Scientist: The target is endosialidase, with this sequence: MAEQLIRANADGSISFGDYTLPEKSKLEDFPHAGDLYKVKTFGEITKLEKNGGFLYESVPGTSVENFVEKSDSTEFVVKGDKDAQITIGVAEDTEYDVYLDDEKTGTVASGLSGKLSLSVALSDKGSVNVRIVKK

The starting minibinder is: EILRRRTFIFPDYGVTVRAEWARKAVKLTFRFPSGDVVDVLYPLSLRERAREKALELIKAHEIMMRDERED

A model of the two together, with the target as the first chain:
Amino acid sequence: MAEQLIRANADGSISFGDYTLPEKSKLEDFPHAGDLYKVKTFGEITKLEKNGGFLYESVPGTSVENFVEKSDSTEFVVKGDKDAQITIGVAEDTEYDVYLDDEKTGTVASGLSGKLSLSVALSDKGSVNVRIVKK
Amino acid sequence: EILRRRTFIFPDYGVTVRAEWARKAVKLTFRFPSGDVVDVLYPLSLRERAREKALELIKAHEIMMRDERED
């Protein structure tokens, strides 16, 4: 993780981001599964784009493990040392059930922006499993 | 189902935040001076700190907007 800003995992997911970096680092045109990814990451922000489109953003920076988009869900583990505001790219005008560490916390709609926003308490436990499921 | 609603005003930022508490979460709806509207889902455990979390998100939003301009 520390030596790579983004990597493909054996299970077909990707991992990206390094919140411990003191300065912004980025990597563009990372190929995976027919798509091109761009990551930008350090202590203040982690951002992932897919084919030039928004996919993930956190403030402050985070590290993300095993990020996978499925037909009706997006799943990942997010890590950091501070509470984080996370925004995820999803289908427009769609309702999702949100699970944090396997507990359903609520239902949220993406609206016309195609983005979902949530807060995770990383200062407490350092790592949270996130799963958002299309209703 | 909304169990409680409250509005917070942050005049120094020009932001208004609508808080809506449900059974397992609070939803904060931010209206920024740009016209942007952002909904954020917070766990219910943060209900007593909703104003504090709203301010944190306002500051995070400024960072996100700065980063977009740099791209």
């Amino acid at each position: 993780m520390a030596e790579q800003l983004i990597r493909a995992n054996a299970d077909g997911s990707i991992s990206f981001g390094d919140y411990t970096l003191p300065e912004k680092s980025k990597l563009e045109d990372f190929p995976h599964a027919g798509d091109l990814y761009k990551v930008k990451t350090f202590g203040e922000i982690t951002k992932l784009e897919k084919n030039g489109g928004f996919l993930y953003e956190s403030v402050p920076g985070t590290s993300v493990e095993n990020f996978v988009e499925k037909s009706d869900s997006t799943e990942f583990v997010v890590k950091g040392d501070k509470d984080a505001q996370i925004t995820i790219g999803v289908a427009e005008d769609t309702e999702y059930d949100v699970y944090l560490d396997d507990e359903k916390t609520g239902t949220v709609a993406s609206g016309l922006s195609g983005k979902l926003s949530l807060s995770v308490a990383l200062s407490d436990k350092g790592s949270v499993n996130v799963r958002i499921v299309k209703k | 189902e909304i169990l409680r609603r409250r509005t917070f005003i942050f005049p120094d930022y020009g932001v208004t935040v609508r808080a809506e508490w449900a059974r397992k979460a609070v939803k904060l709806t931010f209206r920024f001076p740009s016209g942007d509207v952002v909904d954020v889902l917070y766990p219910l455990s943060l209900r007593e700190r909703a104003r504090e979390k709203a301010l944190e998100l306002i500051k995070a939003h400024e960072i996100m907007m700065r980063d977009e301009r740099e791209d």

All structures and binding effects here are predictions, and none of these binders has been made or tested.

What does Ala25Met/Lys53Phe/Glu56Trp do to the binder in the first trial?

Colleague: It is predicted to destabilize the complex. The binder gives up the salt bridge between Lys53 and target Asp83, while the other two positions have little contact to lose. That lost charge pair may matter, but the variant has no reliable placement to inspect.

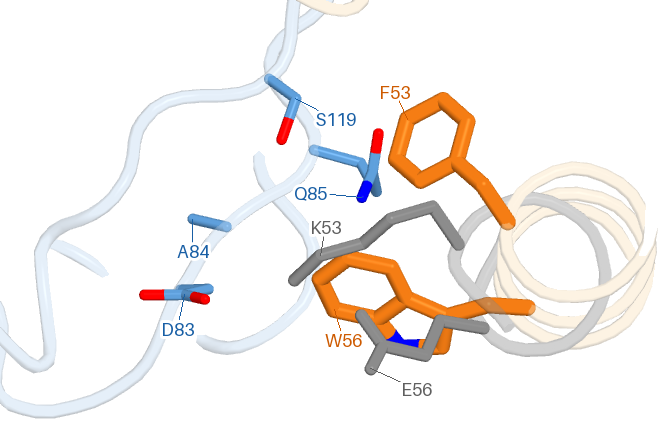
Binder changes Glu56Trp/Lys53Phe, with old side chains gray and new ones orange, near target Asp83, Gln85 and Ser119 in blue. The close-ups each come from a single predicted structure, whose polar contacts are dashed; the text counts only contacts that most of the models share.

Scientist: What about Lys24Leu/Ile63Leu/Asp71Glu, again on the starting design?

Colleague: That is expected to be a weaker binder. Originally, binder Lys24 rests against target Thr105, Ile63 against target Val59, and Asp71 pairs with target Lys40 and Lys47. How the variant sits is uncertain, so no single change can be blamed.

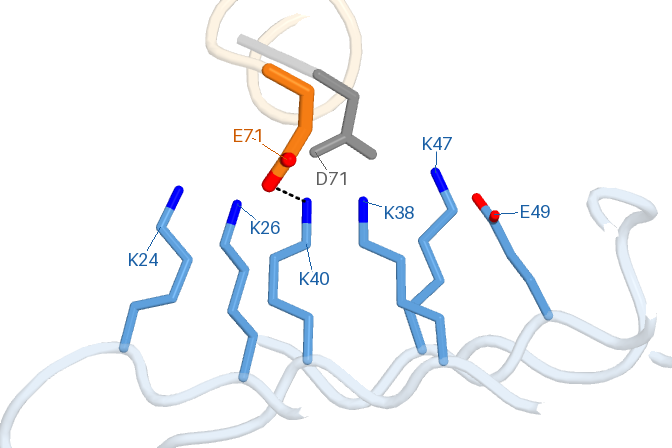
Binder change Asp71Glu near target Lys40, Lys47 and Glu49.

Scientist: And Leu41Ile/Tyr42Arg/Asp67Ala?

Colleague: By the model, it is less likely to bind. Binder Tyr42 starts out hydrogen-bonded to target Gln85, and binder Asp67 forms salt bridges with target Lys24 and Lys40. Alanine cannot keep those bridges, a plausible cost, though the new contacts are unresolved.

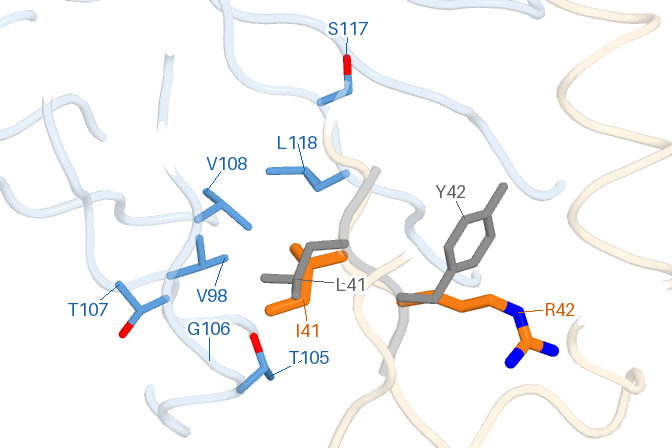
Binder changes Leu41Ile/Tyr42Arg near target Val98, Gly106, Ser117 and Leu118.

Scientist: How does Ala25Thr/Leu57Phe/Ile63Asn fare?

Colleague: It is expected to hurt, so the starting sequence remains the working design. On the binder's helix, Leu57 and Ile63 lie against target Gln85 and Val59, respectively. Phenylalanine might crowd the first site, and polar asparagine might suit the valine poorly, but there is no dependable arrangement to confirm either idea.

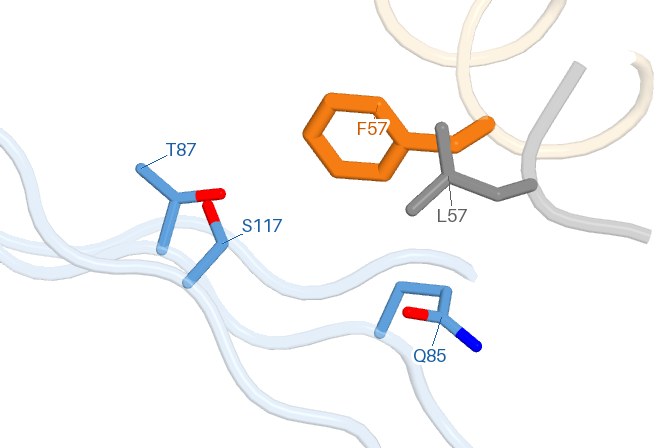
Binder change Leu57Phe near target Gln85, Thr87 and Ser117.

Scientist: What happens with Lys27Tyr/Ser45Tyr/Leu57Ala?

Colleague: This variant is predicted to bind far more tightly and becomes the working design. Where the binder's strand residue Lys27 makes no lasting contact, Tyr27 lies against target Thr107 and hydrogen-bonds to its backbone. Binder Tyr45 finds no steady partner, Ala57 only grazes target Gln85, and Pro43 gains contact with target Ser119. The new tyrosine contact and reduced bulk on the helix could both contribute.

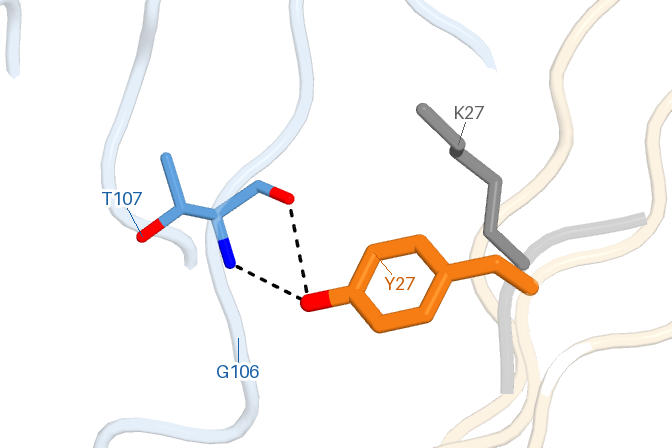
Binder change Lys27Tyr near target Gly106 and Thr107.

Scientist: From there, what does Asp39Pro/Ala57Leu/Glu70Arg do?

Colleague: It is predicted to destabilize the complex greatly. Binder Glu70 pairs with target Lys24, and arginine turns that into a meeting of positive charges. Binder Leu57 regains contact with target Gln85, while position 39 stays marginal. Repulsion is a likely cost, and proline may also disturb the binder's strand.

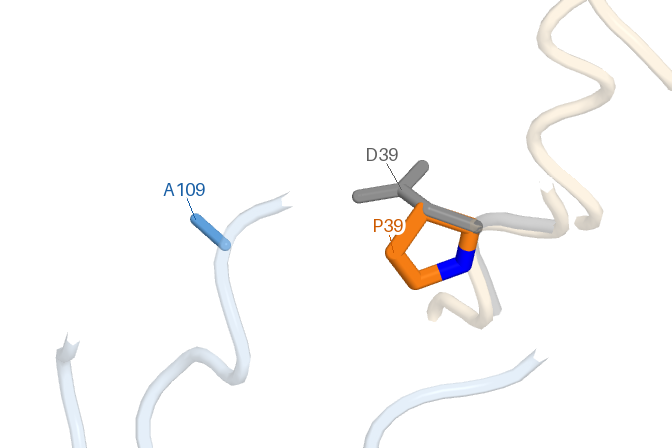
Binder change Asp39Pro near target Ala109.

Scientist: What about Ala25Leu/Leu41Glu/Arg66His?

Colleague: A much weaker binder is expected, with no trustworthy placement. In the working design, Leu41 nestles among target Val98, Thr105, Gly106 and Leu118, a partly hydrophobic site where a charge is probably costly. Histidine, usually neutral, is also unlikely to preserve binder Arg66's salt bridge to target Glu44.

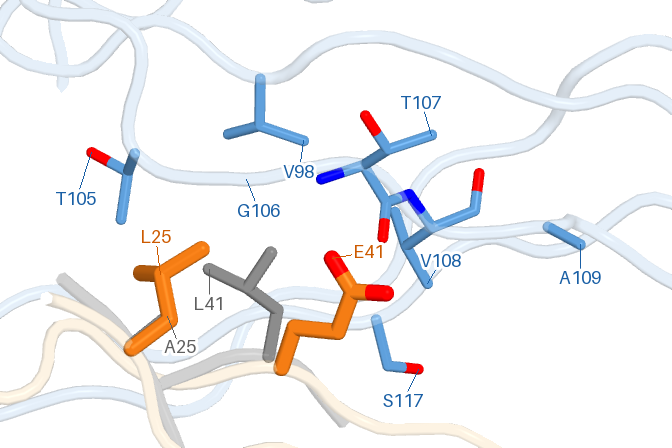
Binder changes Leu41Glu/Ala25Leu, overlaid on the earlier design's pose, near target Val98, Thr105 and Gly106.

Scientist: And Ile9Glu/Leu41Ile/Arg47Glu?

Colleague: These changes are expected to help, and all are carried forward. Binder Ile41 keeps the backbone hydrogen bonds to target Ser117 and Ser119 and still touches Gly106 and Leu118, but no longer Val98 or Thr105. Binder Ala25 also loosens from that threonine, and positions 9 and 47 have no steady contact before or after. The contacts don't explain the gain.

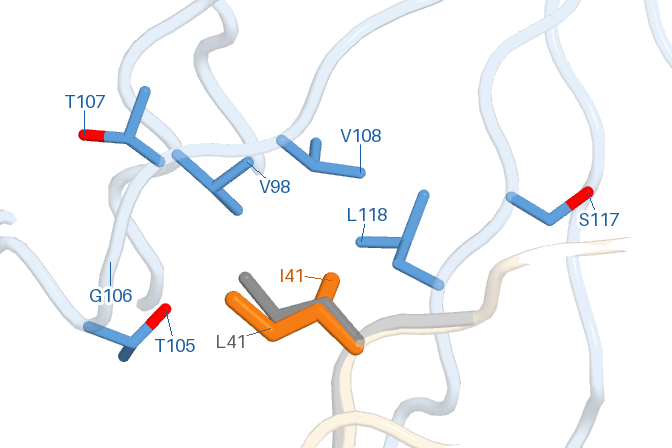
Binder change Leu41Ile near target Val98, Gly106 and Leu118.

Scientist: How does Tyr45His/Met64Lys compare?

Colleague: It is far less likely to bind, by the model. Binder Lys64 touches target Glu57 and Val59 just as methionine does, so the cost may lie in putting a charge against the valine. However, binder position 45 also loses its faint contacts, and binder Lys24 lets go of target Glu103 and Thr105.

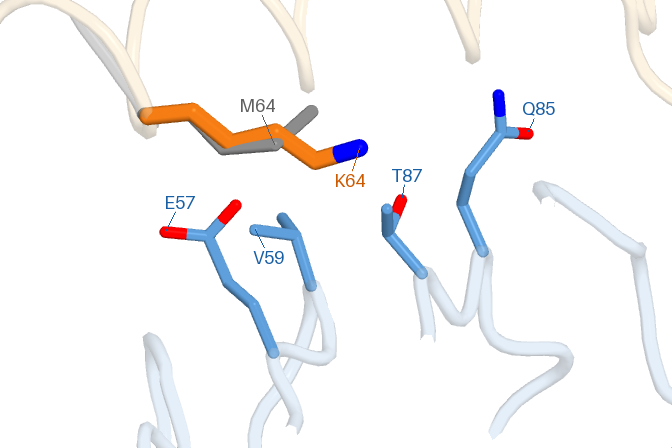
Binder change Met64Lys near target Glu57, Val59 and Gln85.

Scientist: What comes of Ala57Asn/Asp71Glu?

Colleague: Predicted binding is about the same, so the working design stays. Binder Asn57 and Tyr42 both gain hydrogen bonds to target Gln85, and binder Glu71 reaches target Lys47 as well as Lys40. Polar groups must shed water to pair up, which may cancel the benefit.

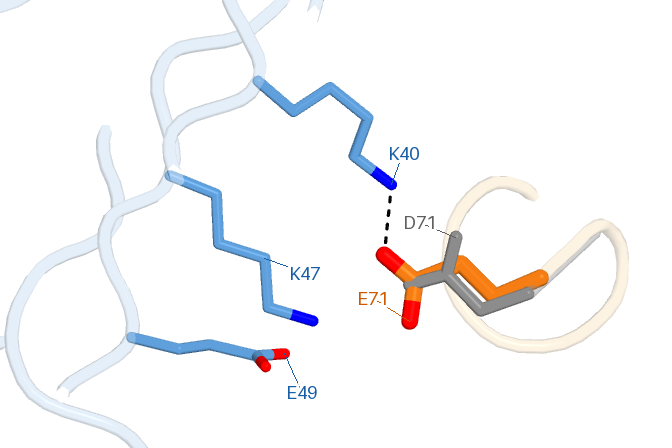
Binder change Asp71Glu near target Lys40, Lys47 and Glu49.

Scientist: And Val38Lys/Ile41Met?

Colleague: Little difference in binding is expected, and neither change is kept. Binder Lys38 gains a hydrogen bond to target Gln85. Binder Met41 retains the backbone pairing and adds contact with target Val98, Thr105 and Val108. Touching more of the target does not guarantee a better design.

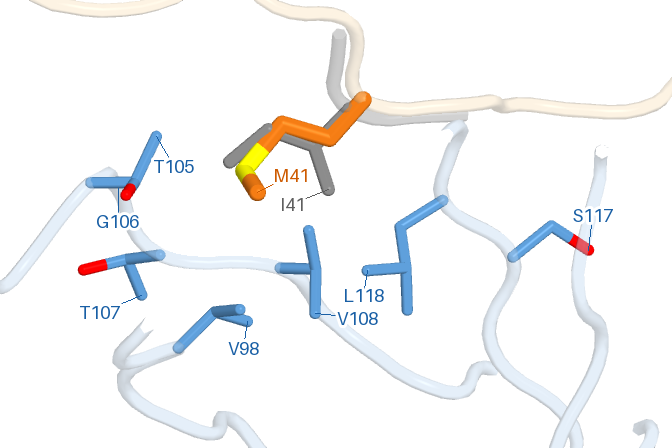
Binder change Ile41Met near target Val98, Thr105, Val108 and Leu118.

Scientist: What does Ala57Ile/Ala60Leu/Asp71Glu do?

Colleague: The variant is predicted to bind much more weakly and cannot be placed with confidence. Binder Ala57 and Ala60 face target Gln85 and Val59, so bulky replacements may push the helix away. Asp71Glu seems a less likely cause, since it also appears in a neutral trial.

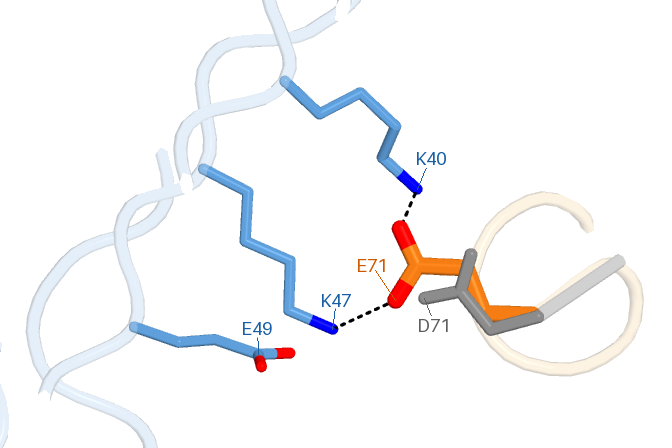
Binder change Asp71Glu beside target Lys40, Lys47 and Glu49.

Scientist: How about Arg6Met/Tyr42Phe?

Colleague: That pair is predicted to stabilize the complex and joins the working design. Binder Phe42 keeps the contact with target Ser119 and adds Gln85, against which binder Ala57 and Ala60 now also settle. Position 6 has no steady contact either way. Removing the hydroxyl may allow a closer fit, though this trial doesn't isolate it.

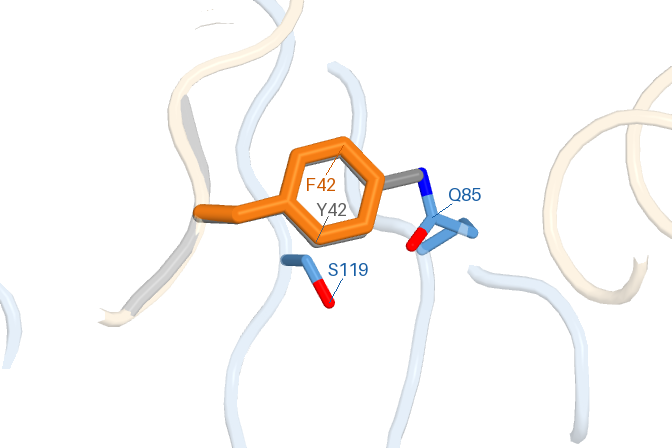
Binder change Tyr42Phe near target Gln85 and Ser119.

Scientist: What follows from Ala25Thr/Val40Ile/Ala57Thr?

Colleague: It is expected to hurt. Binder Thr25 gains packing with target Thr105, and Ile40 with target Gln85. But binder Thr57 only brushes that glutamine, and Phe42 and Ala60 lose it. The added bulk may disrupt their shared fit.

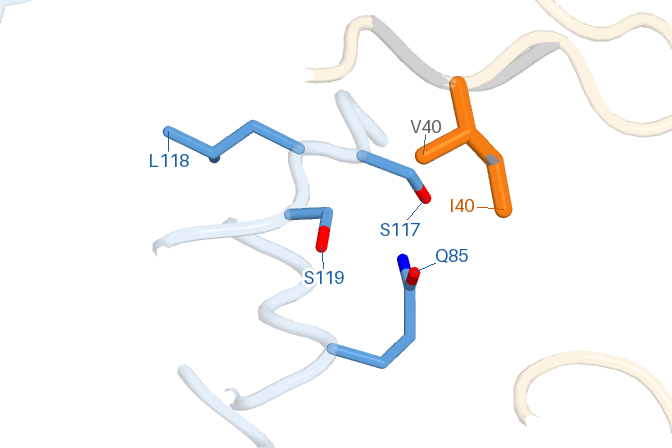
Binder change Val40Ile near target Gln85, Ser117 and Leu118.

Scientist: And Pro43Asn/Arg66Ser?

Colleague: This should be a far weaker binder, by the prediction. Binder Asn43 trades proline's contact with target Ser119 for glancing ones with Leu100 and Ala121. Binder Ser66 loses the salt bridge to target Glu44, and Ile63 leaves that glutamate too. Either site could account for the drop.

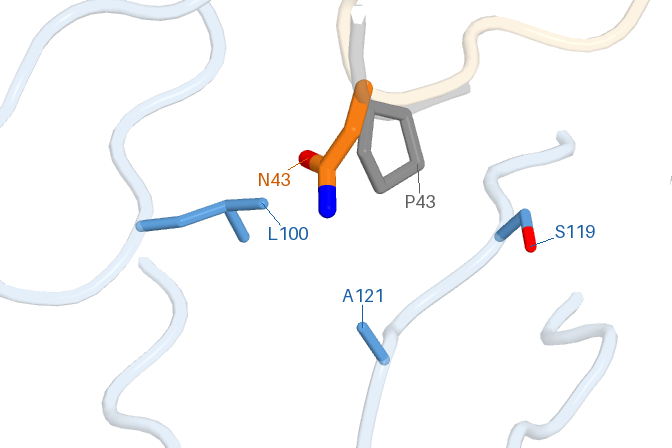
Binder change Pro43Asn near target Leu100, Ser119 and Ala121.

Scientist: What about Met6Arg/Asp36Thr?

Colleague: Predicted binding is essentially unchanged, and the working design stands. Neither binder position holds a target contact before or after. Restoring Arg6 without evident cost hints that Phe42 matters more in the earlier pair, although Asp36Thr clouds the comparison.

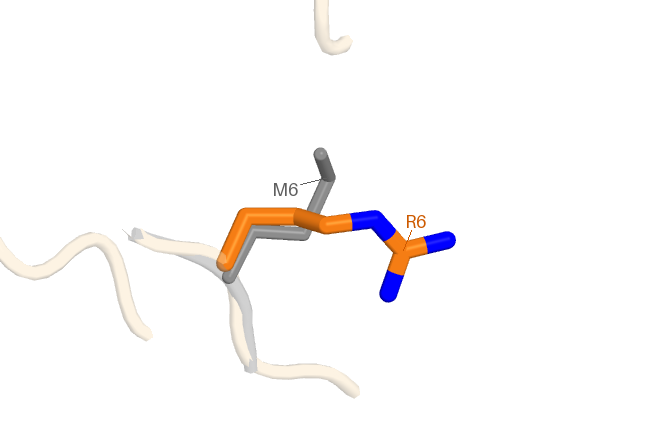
Binder change Met6Arg, with no target residue close enough to draw.

Scientist: How does Tyr45Glu/Lys53Ser/Asp71Asn fare?

Colleague: The model makes it much less likely to bind. Binder Glu45 gains a salt bridge to target Lys125, but Ser53 loses the one to target Asp83, and Asn71 those to target Lys40 and Lys47. Binder Tyr27 also loses packing with target Thr107, and Asp67 its bridge to target Lys24. The losses apparently outweigh the gain.

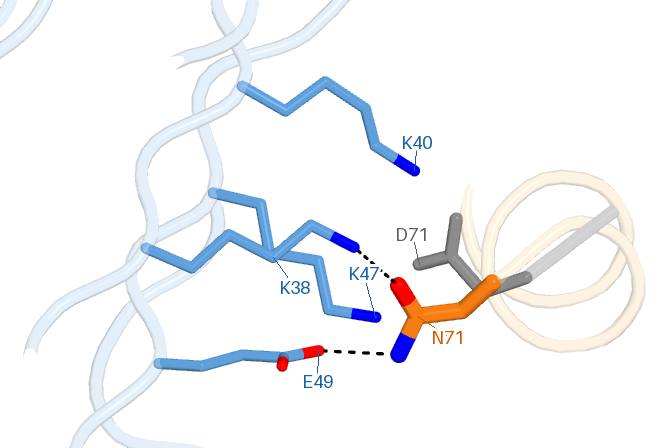
Binder change Asp71Asn near target Lys38, Lys40 and Lys47.

Scientist: And Pro43His/Lys53Tyr/Ala60Leu?

Colleague: It is predicted to destabilize the complex severely, leaving no credible bound arrangement. The changes replace the proline resting on target Ser119, remove the charge paired with target Asp83, and enlarge the alanine facing target Val59 and Gln85. Lost attraction and crowding are both plausible.

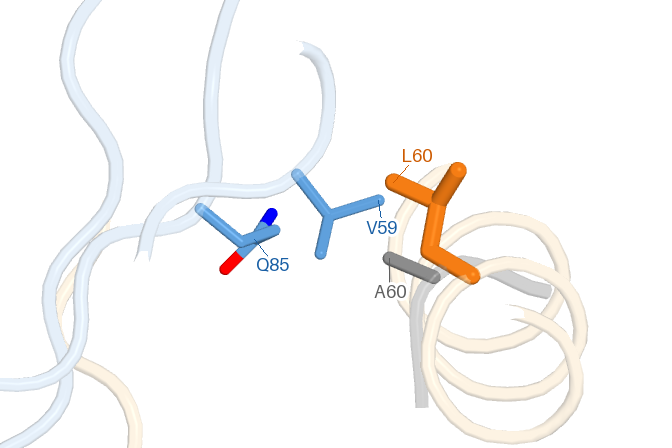
Binder change Ala60Leu near target Val59 and Gln85.

Scientist: Which design is best overall?

Colleague: The working design carrying Arg6Met/Ile9Glu/Lys27Tyr/Leu41Ile/Tyr42Phe/Ser45Tyr/Arg47Glu/Leu57Ala. It is predicted to bind far more tightly than the start, with a confidently modelled interface. Its sequence is: EILRRMTFEFPDYGVTVRAEWARKAVYLTFRFPSGDVVDVIFPLYLEERAREKALEAIKAHEIMMRDERED

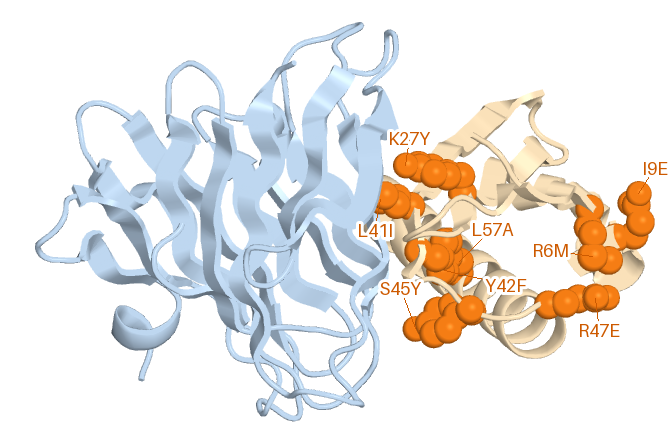
The whole final complex, with the target pale blue, the binder pale orange and side chains that differ from the start as orange spheres.

Scientist: So what does this target want from a binder?

Colleague: The predictions favor a binder strand whose backbone pairs with target Ser117 and Ser119 at position 41, with a hydrophobic side chain there, such as isoleucine. Around it, binder Val40, Phe42 and Pro43 cover target Ser117 through Ser119, while Tyr27 on another strand engages target Thr107.

On the binder's helix, they favor small residues at 57 and 60, near target Gln85 and Val59, and nonpolar Ile63 and Met64 against that valine. Complementary charges surround this patch: positive binder residues at 53 and 66 for target Asp83 and Glu44, and acidic ones at 67, 70 and 71 for target Lys24, Lys40 and Lys47.

They disfavor charges at binder positions 41 and 64, bulk at 60, replacing Pro43, and removing or reversing those salt bridges. Since every trial combines changes, each of these preferences remains an inference.